Scientist: The target is a CDGSH-type iron-binding zinc finger protein from Diacronema lutheri: MSSNIDPVSLTLGLGLGMVLMASIRRLSTAEKAGLCNPGIMKDQPKVATMAKVKDVEDLLKEKPAVAYCRCWRSKTFPFCDGSHAKFNEASGDNTGPLVFK

The starting design is a 92-residue minibinder: GPPSRRLRRELAEAVGIFMMLKQGDDRAADAFVELIIDGSEEVQDLLFEMMVKYATPKDMRRAIRALRRYARRNPRKRRIARDLIEFLELMQ

The predicted pose of the binder on its target:
Amino acid sequence: MSSNIDPVSLTLGLGLGMVLMASIRRLSTAEKAGLCNPGIMKDQPKVATMAKVKDVEDLLKEKPAVAYCRCWRSKTFPFCDGSHAKFNEASGDNTGPLVFK
Amino acid sequence: GPPSRRLRRELAEAVGIFMMLKQGDDRAADAFVELIIDGSEEVQDLLFEMMVKYATPKDMRRAIRALRRYARRNPRKRRIARDLIEFLELMQ
């Protein structure tokens, strides 16, 4: 017994289904992307940085400001290196450093 | 393992551009900005590190002027250029 479903309708239905599933996958992937820190000091059980006030004051004798990373992308972590600019451009986010003056 | 010959050459060229920026070359400053924003990840990482570690306030001002020129040429990149300008202004 032959099918009553014509091949054009079946092809369009499968195409629309694939587009929908791809869209659902992209949304689900974004919802599952939960890591704030993708790669900094992953050999530690947690990353916690102590910044003693005296040490910050000493740095301010040499620099007009001391800026700490809040985007988890700096290559000079814990200090800001401007990587938040790249991260914001790629993600649409609005991260920036913690700044002491 | 050690970086490929191509990567070593690319990184050496980027260092040269940064050194010419420090000498006051405006074309090098424009090239530096193109590499910081549009370059490969390896080049970007190196140049961010060099800027933070070795740029003087004069170098930073030169980079800021080049960032403004870049933003005028690339309206779609105004946000990243502004973020970088703000960062450099903080550091000088």

How does it sit?

Colleague: Every structure and outcome here is computed, with no experimental confirmation. On the binder's third helix, Q44, D45, F48 and V52 meet target K75, D81, G82 and K86. On its fifth, I80, D83 and L84 gather around target A85, F87 lies against target C80, D81, G82 and H84, and L90 reaches target V99.

Scientist: Take F to G at position 48 and E to Q at position 89. Binder F48 rests on target G82 and K86, while binder E89 has no steady contact. Would this tighten or loosen the predicted grip?

Colleague: Tighten it greatly, making this mutant the incumbent, the design we build on. G48 only grazes target D81, and Q89 stays free. Some contacts with target K86 go, but binder M91 gains target A65 and A67, and binder L90 a backbone hydrogen bond to target K101. Removing the ring may let the binder settle differently, though neither change is isolated.

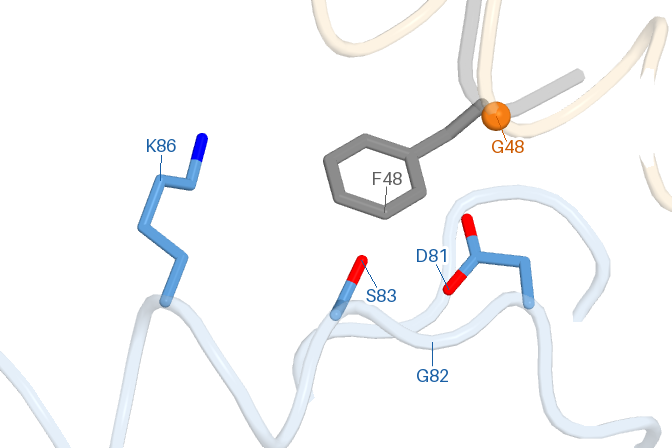
F to G at position 48 near target D81, G82 and K86, with the old side chain gray, the new orange and target residues blue. Dashes in these pictures mark polar contacts in a single prediction; the discussion ignores those that don't recur across predictions.

Scientist: Next, F to R at position 87 and L to Q at position 90. F87 touches target C80, G82, H84 and P97, and L90 bonds to target K101. Does that help or hurt?

Colleague: It hurts badly in the prediction, which cannot place the binder reliably. Charged and polar groups probably make poor substitutes for these hydrophobic ones.

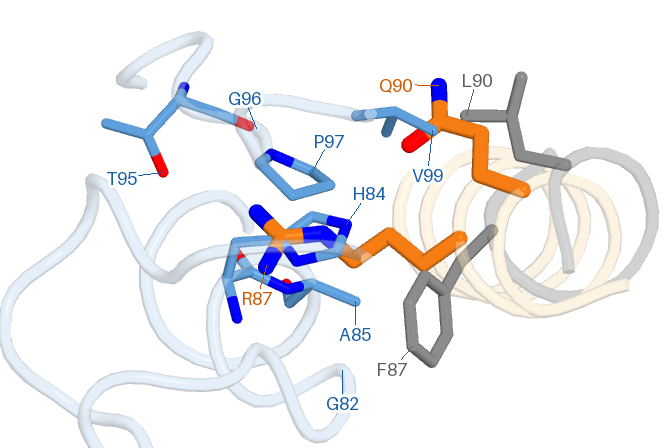
F to R at position 87 and L to Q at position 90, overlaid on the earlier pose near target H84, P97 and V99.

Scientist: Rate E to K at position 41 with L to Y at position 84. E41 skims target K75 and K86, and L84 rests on target A85.

Colleague: Predicted to hurt severely, leaving no dependable pose. The new lysine may repel the target's lysines, or tyrosine may be too large.

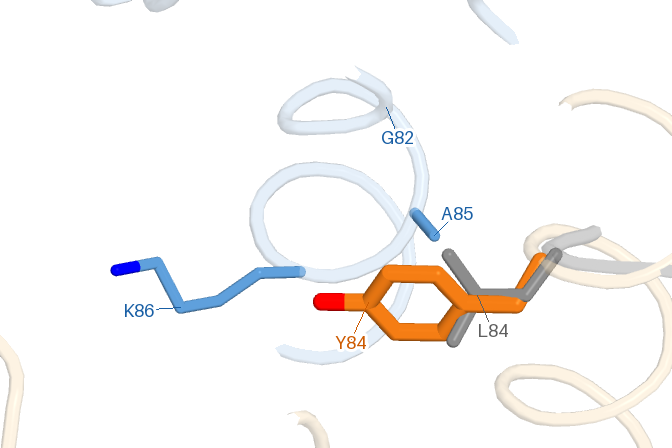
L to Y at position 84, overlaid on the earlier pose near target G82, A85 and K86.

Scientist: E49 lies against target T76, and Q92 brushes target P64 and K101. Do E to D at position 49 and Q to L at position 92 reduce predicted affinity?

Colleague: Yes, sharply. D49 loses target T76, L92 only grazes target P64, and binder V52, L90 and M91 shed contacts. Aspartate may be too short, and it favors helices less.

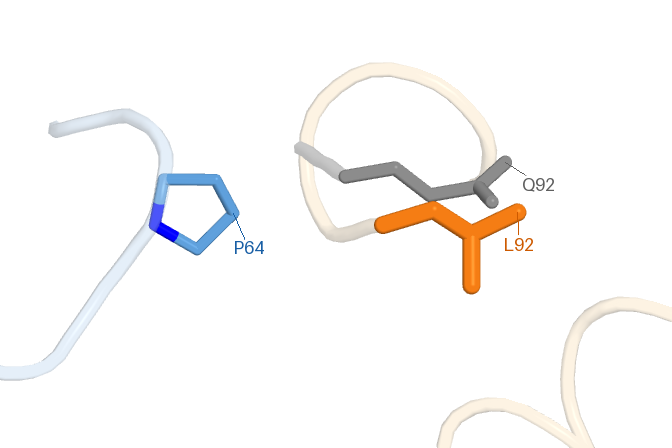
Q to L at position 92, beside target P64.

Scientist: Would K to Y at position 77 and R to H at position 79 tighten or loosen things? K77 skims target E89, while R79 touches target G92 and hydrogen-bonds to the backbone of target D93.

Colleague: The modelled grip loosens. Y77 finds no steady partner, and H79 merely brushes target E89. Losing long, positive side chains near these acids could explain it.

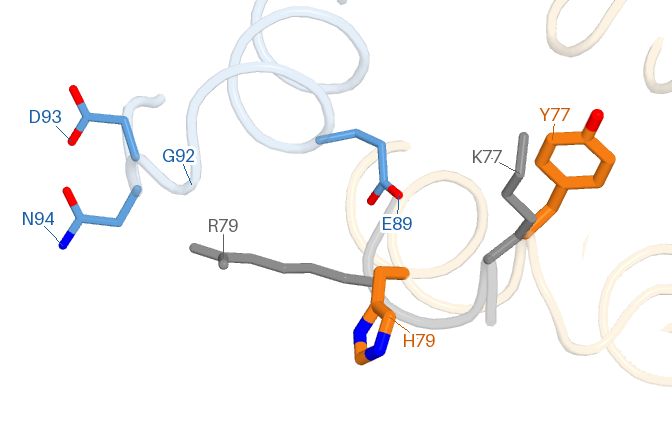
K to Y at position 77 and R to H at position 79, near target E89, G92 and D93.

Scientist: Do E to Y at position 41 and L to F at position 90 help or hurt? E41 skims target K75 and K86, and L90 bonds to target K101.

Colleague: They are predicted to hurt greatly, and the placement becomes uncertain. Either ring might crowd the interface, and position 41 again loses its negative charge.

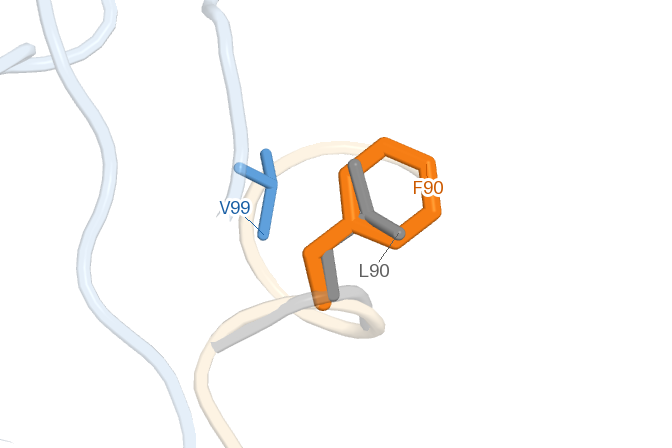
L to F at position 90, overlaid on the earlier pose beside target V99.

Scientist: Rate D to S at position 83 with L to M at position 90. D83 touches target A85 and hydrogen-bonds to target N88, and L90 has its bond to target K101.

Colleague: A predicted loss. M90 keeps that bond and adds target P97. S83 still touches target A85 but loses the bond to target N88, plausibly the cost.

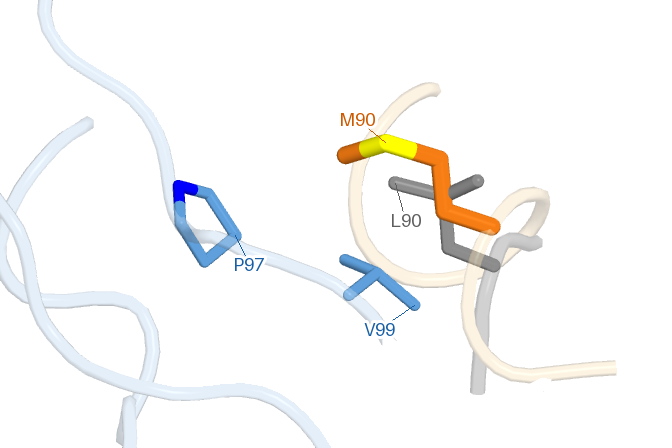
L to M at position 90, near target P97 and V99.

Scientist: E49 meets target T76, and I80 meets target A85 and E89. Do E to D at position 49 and I to A at position 80 reduce affinity?

Colleague: Yes, expected affinity drops steeply, with no trustworthy pose. Alanine probably leaves a gap, but D49 also appeared in an earlier large loss.

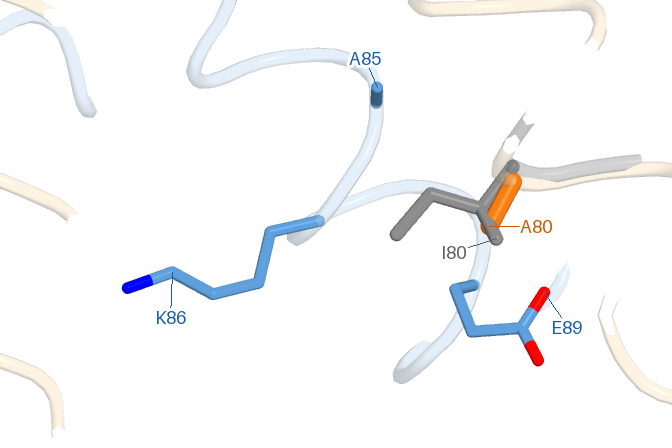
I to A at position 80, overlaid on the earlier pose near target A85, K86 and E89.

Scientist: Would D to N at position 45 and L to V at position 90 tighten or loosen the hold? D45 lies against target K75, and L90 bonds to target K101.

Colleague: Loosen it, by prediction. Both contacts survive, and V90 touches target V99. Perhaps neutralizing an acid beside a lysine matters, or valine suits the helix less.

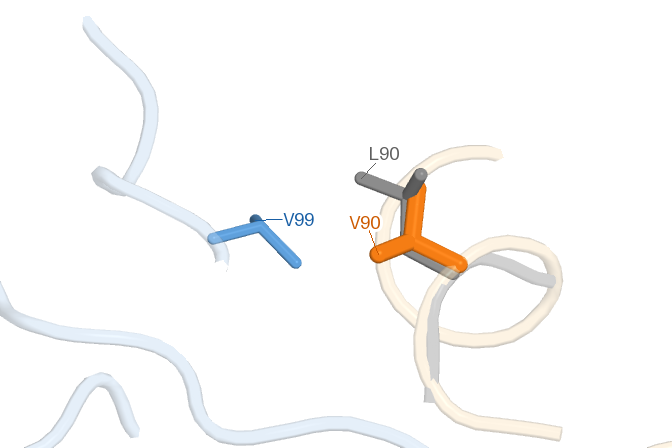
L to V at position 90, beside target V99.

Scientist: Neither M20, in the first helix, nor S40, in a loop, steadily touches the target. Do M to A at position 20 and S to I at position 40 help or hurt?

Colleague: They help predicted binding, and this mutant becomes the incumbent. Neither new residue makes steady contact, so the contacts don't explain the gain.

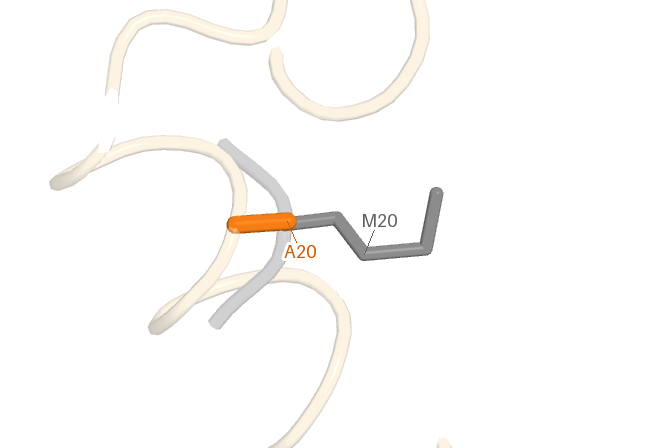
M to A at position 20, with no target residue close enough to draw.

Scientist: Rate R to M at position 79 with F to S at position 87. R79 now just skims target E89, while F87 covers target C80, G82, H84 and P97.

Colleague: A heavy predicted loss, without a reliable pose. Serine cannot cover the ring's surface, which seems the likelier cause.

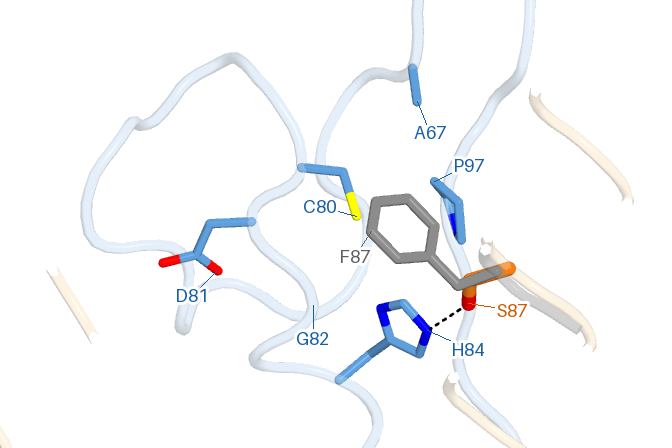
F to S at position 87, near target C80, G82, H84 and P97.

Scientist: D45 now forms a salt bridge with target K75, and I80 touches target A85 and E89. Do D to S at position 45 and I to V at position 80 reduce affinity?

Colleague: Yes, computed affinity falls. Both keep their neighbors, but the salt bridge goes. A new one between binder K77 and target E89 apparently doesn't compensate.

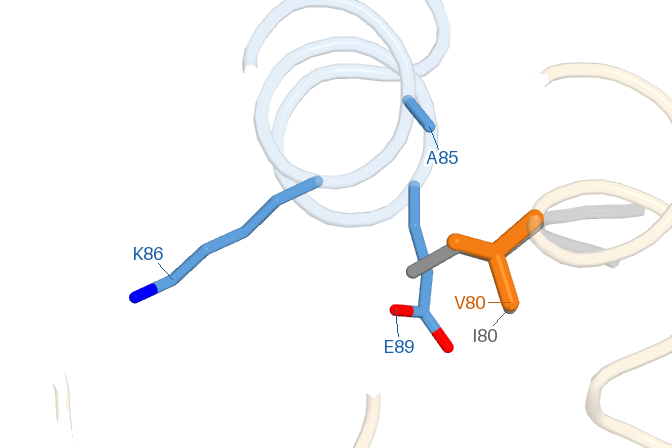
I to V at position 80, near target A85, K86 and E89.

Scientist: Would V to Y at position 52 and L to V at position 90 tighten or loosen the grip? V52 touches target D81 and L90 target V99, with backbone bonds to target K63 and K101 respectively.

Colleague: The prediction is much looser. V90 keeps its contacts, but Y52 only brushes target K63, and binder E49, M91 and Q92 lose contacts. V90 appeared in a milder loss earlier, so I suspect tyrosine's bulk.

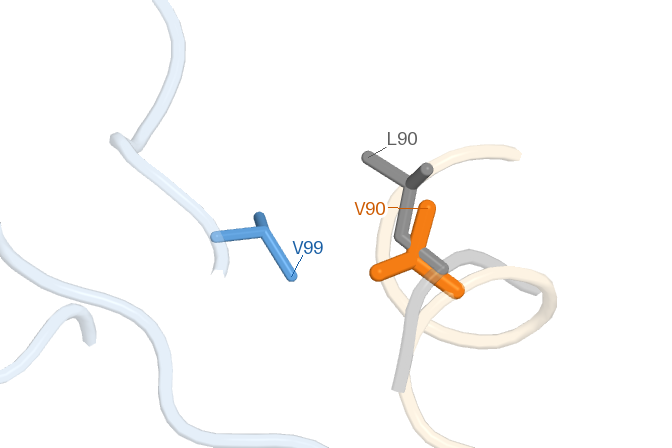
L to V at position 90, next to target V99.

Scientist: Do D to N at position 83 and L to V at position 84 help or hurt? Both original residues touch target A85, and D83 bonds to target N88.

Colleague: They hurt predicted binding greatly, and no convincing pose emerges. Even conservative changes may disturb a close fit around that alanine.

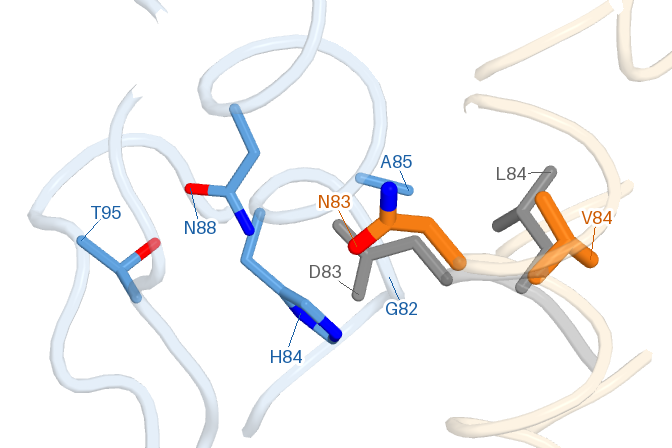
D to N at position 83 and L to V at position 84, near target H84, A85 and N88.

Scientist: Rate Q to Y at position 44 with Q to W at position 92. Q44 hydrogen-bonds to target K86, and Q92 has a backbone bond to target K101.

Colleague: Predicted to hurt considerably. Both bonds vanish, with Y44 leaning on target K86 and W92 grazing target P64. New contacts form elsewhere, but binder E49 and V52 lose theirs, suggesting the rings shift the binder.

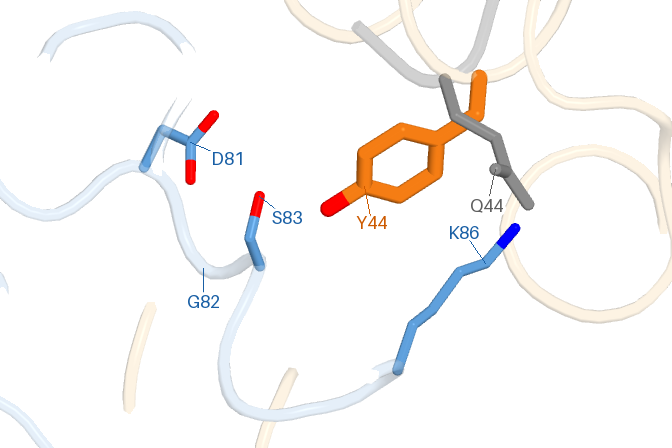
Q to Y at position 44, near target D81, G82 and K86.

Scientist: K53 skims target K63, and D83 meets target A85 and N88. Do K to I at position 53 and D to N at position 83 reduce affinity?

Colleague: Yes, by a wide margin in the prediction. Those contacts all persist, so they don't explain it. Every replacement of D83 so far removes its charge, which may matter.

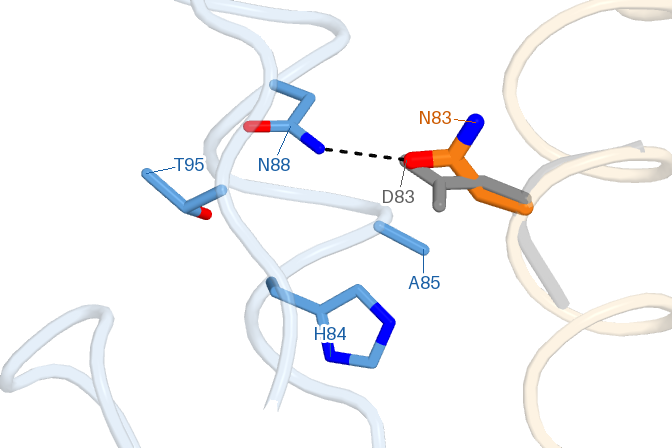
D to N at position 83, near target H84, A85 and N88.

Scientist: Would D to S at position 45 and F to I at position 87 tighten or loosen it? D45 pairs with target K75, and F87 covers target C80, G82, H84 and P97.

Colleague: Loosen it greatly, as modelled. S45 loses the salt bridge, and I87 keeps only target H84 and P97. S45 featured in a milder loss earlier, so hydrophobicity without the flat ring seems insufficient.

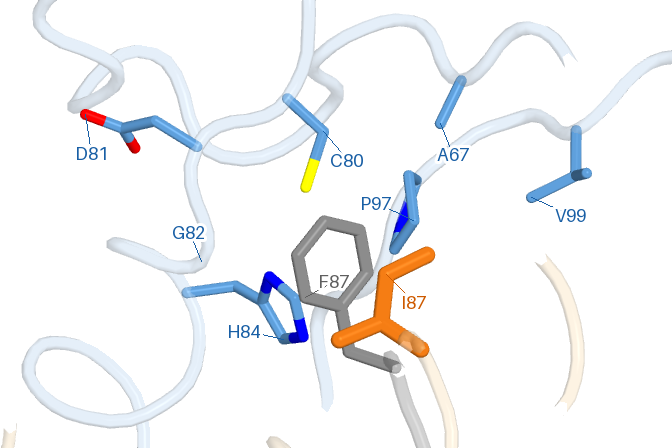
F to I at position 87, near target C80, G82, H84 and P97.

Scientist: Do A to E at position 12 and E to P at position 49 help or hurt? A12 has no steady contact, and E49 rests on target T76.

Colleague: They help in the prediction, so both are kept. E12 stays clear, while P49 touches target T76 and D81. Proline often disrupts helices, but here it may fit snugly while removing a negative charge near target D81. Its share of the gain isn't isolated.

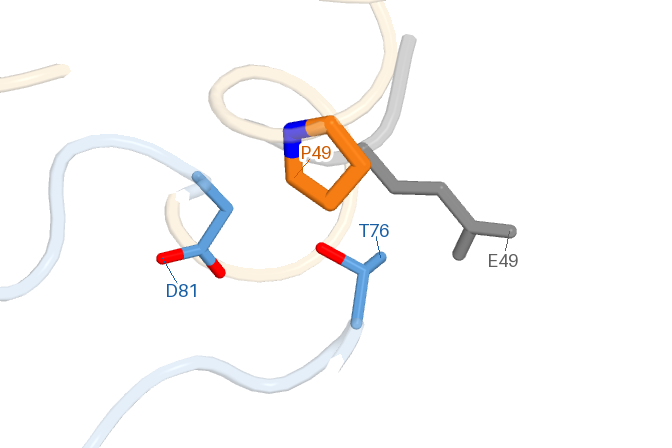
E to P at position 49, beside target T76 and D81.

Scientist: Which design is best overall?

Colleague: That mutant, carrying E12, A20, I40, G48, P49 and Q89. It is predicted to bind far better than the start, with a confidently modelled interface: GPPSRRLRRELEEAVGIFMALKQGDDRAADAFVELIIDGIEEVQDLLGPMMVKYATPKDMRRAIRALRRYARRNPRKRRIARDLIEFLQLMQ

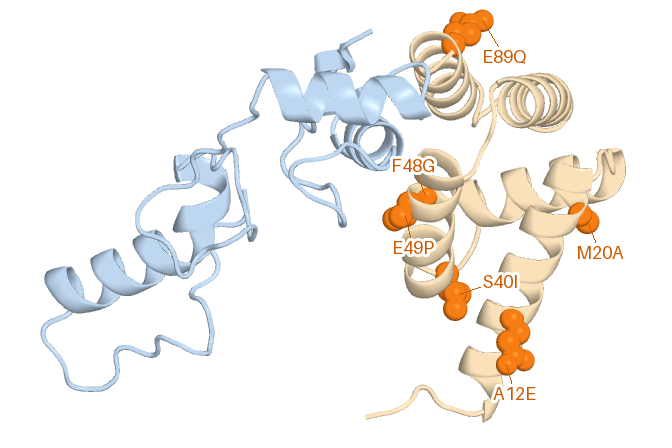
The final complex, with the target pale blue, the binder pale orange and side chains that differ from the start as orange spheres.

Scientist: So what does this target want?

Colleague: Changes came in pairs, so single preferences are inferences. On the fifth helix, the predictions favor phenylalanine at 87 over target C80, G82, H84 and P97, isoleucine at 80 and leucine at 84 against target A85, and aspartate at 83 beside target N88. Toward the binder's end, L90 and M91 supply hydrophobic contact with target V99, A65 and A67, while L90 and Q92 make backbone bonds to target K101.

On the third helix, they favor glutamine at 44 for target K86, an acid at 45 for target K75, and compact G48, P49 and V52 near target T76 and D81. They argue against replacing F87, shrinking I80, removing the acids at 41, 45 or 83, placing aspartate at 49, or introducing aromatic bulk at 44, 52, 84, 90 or 92.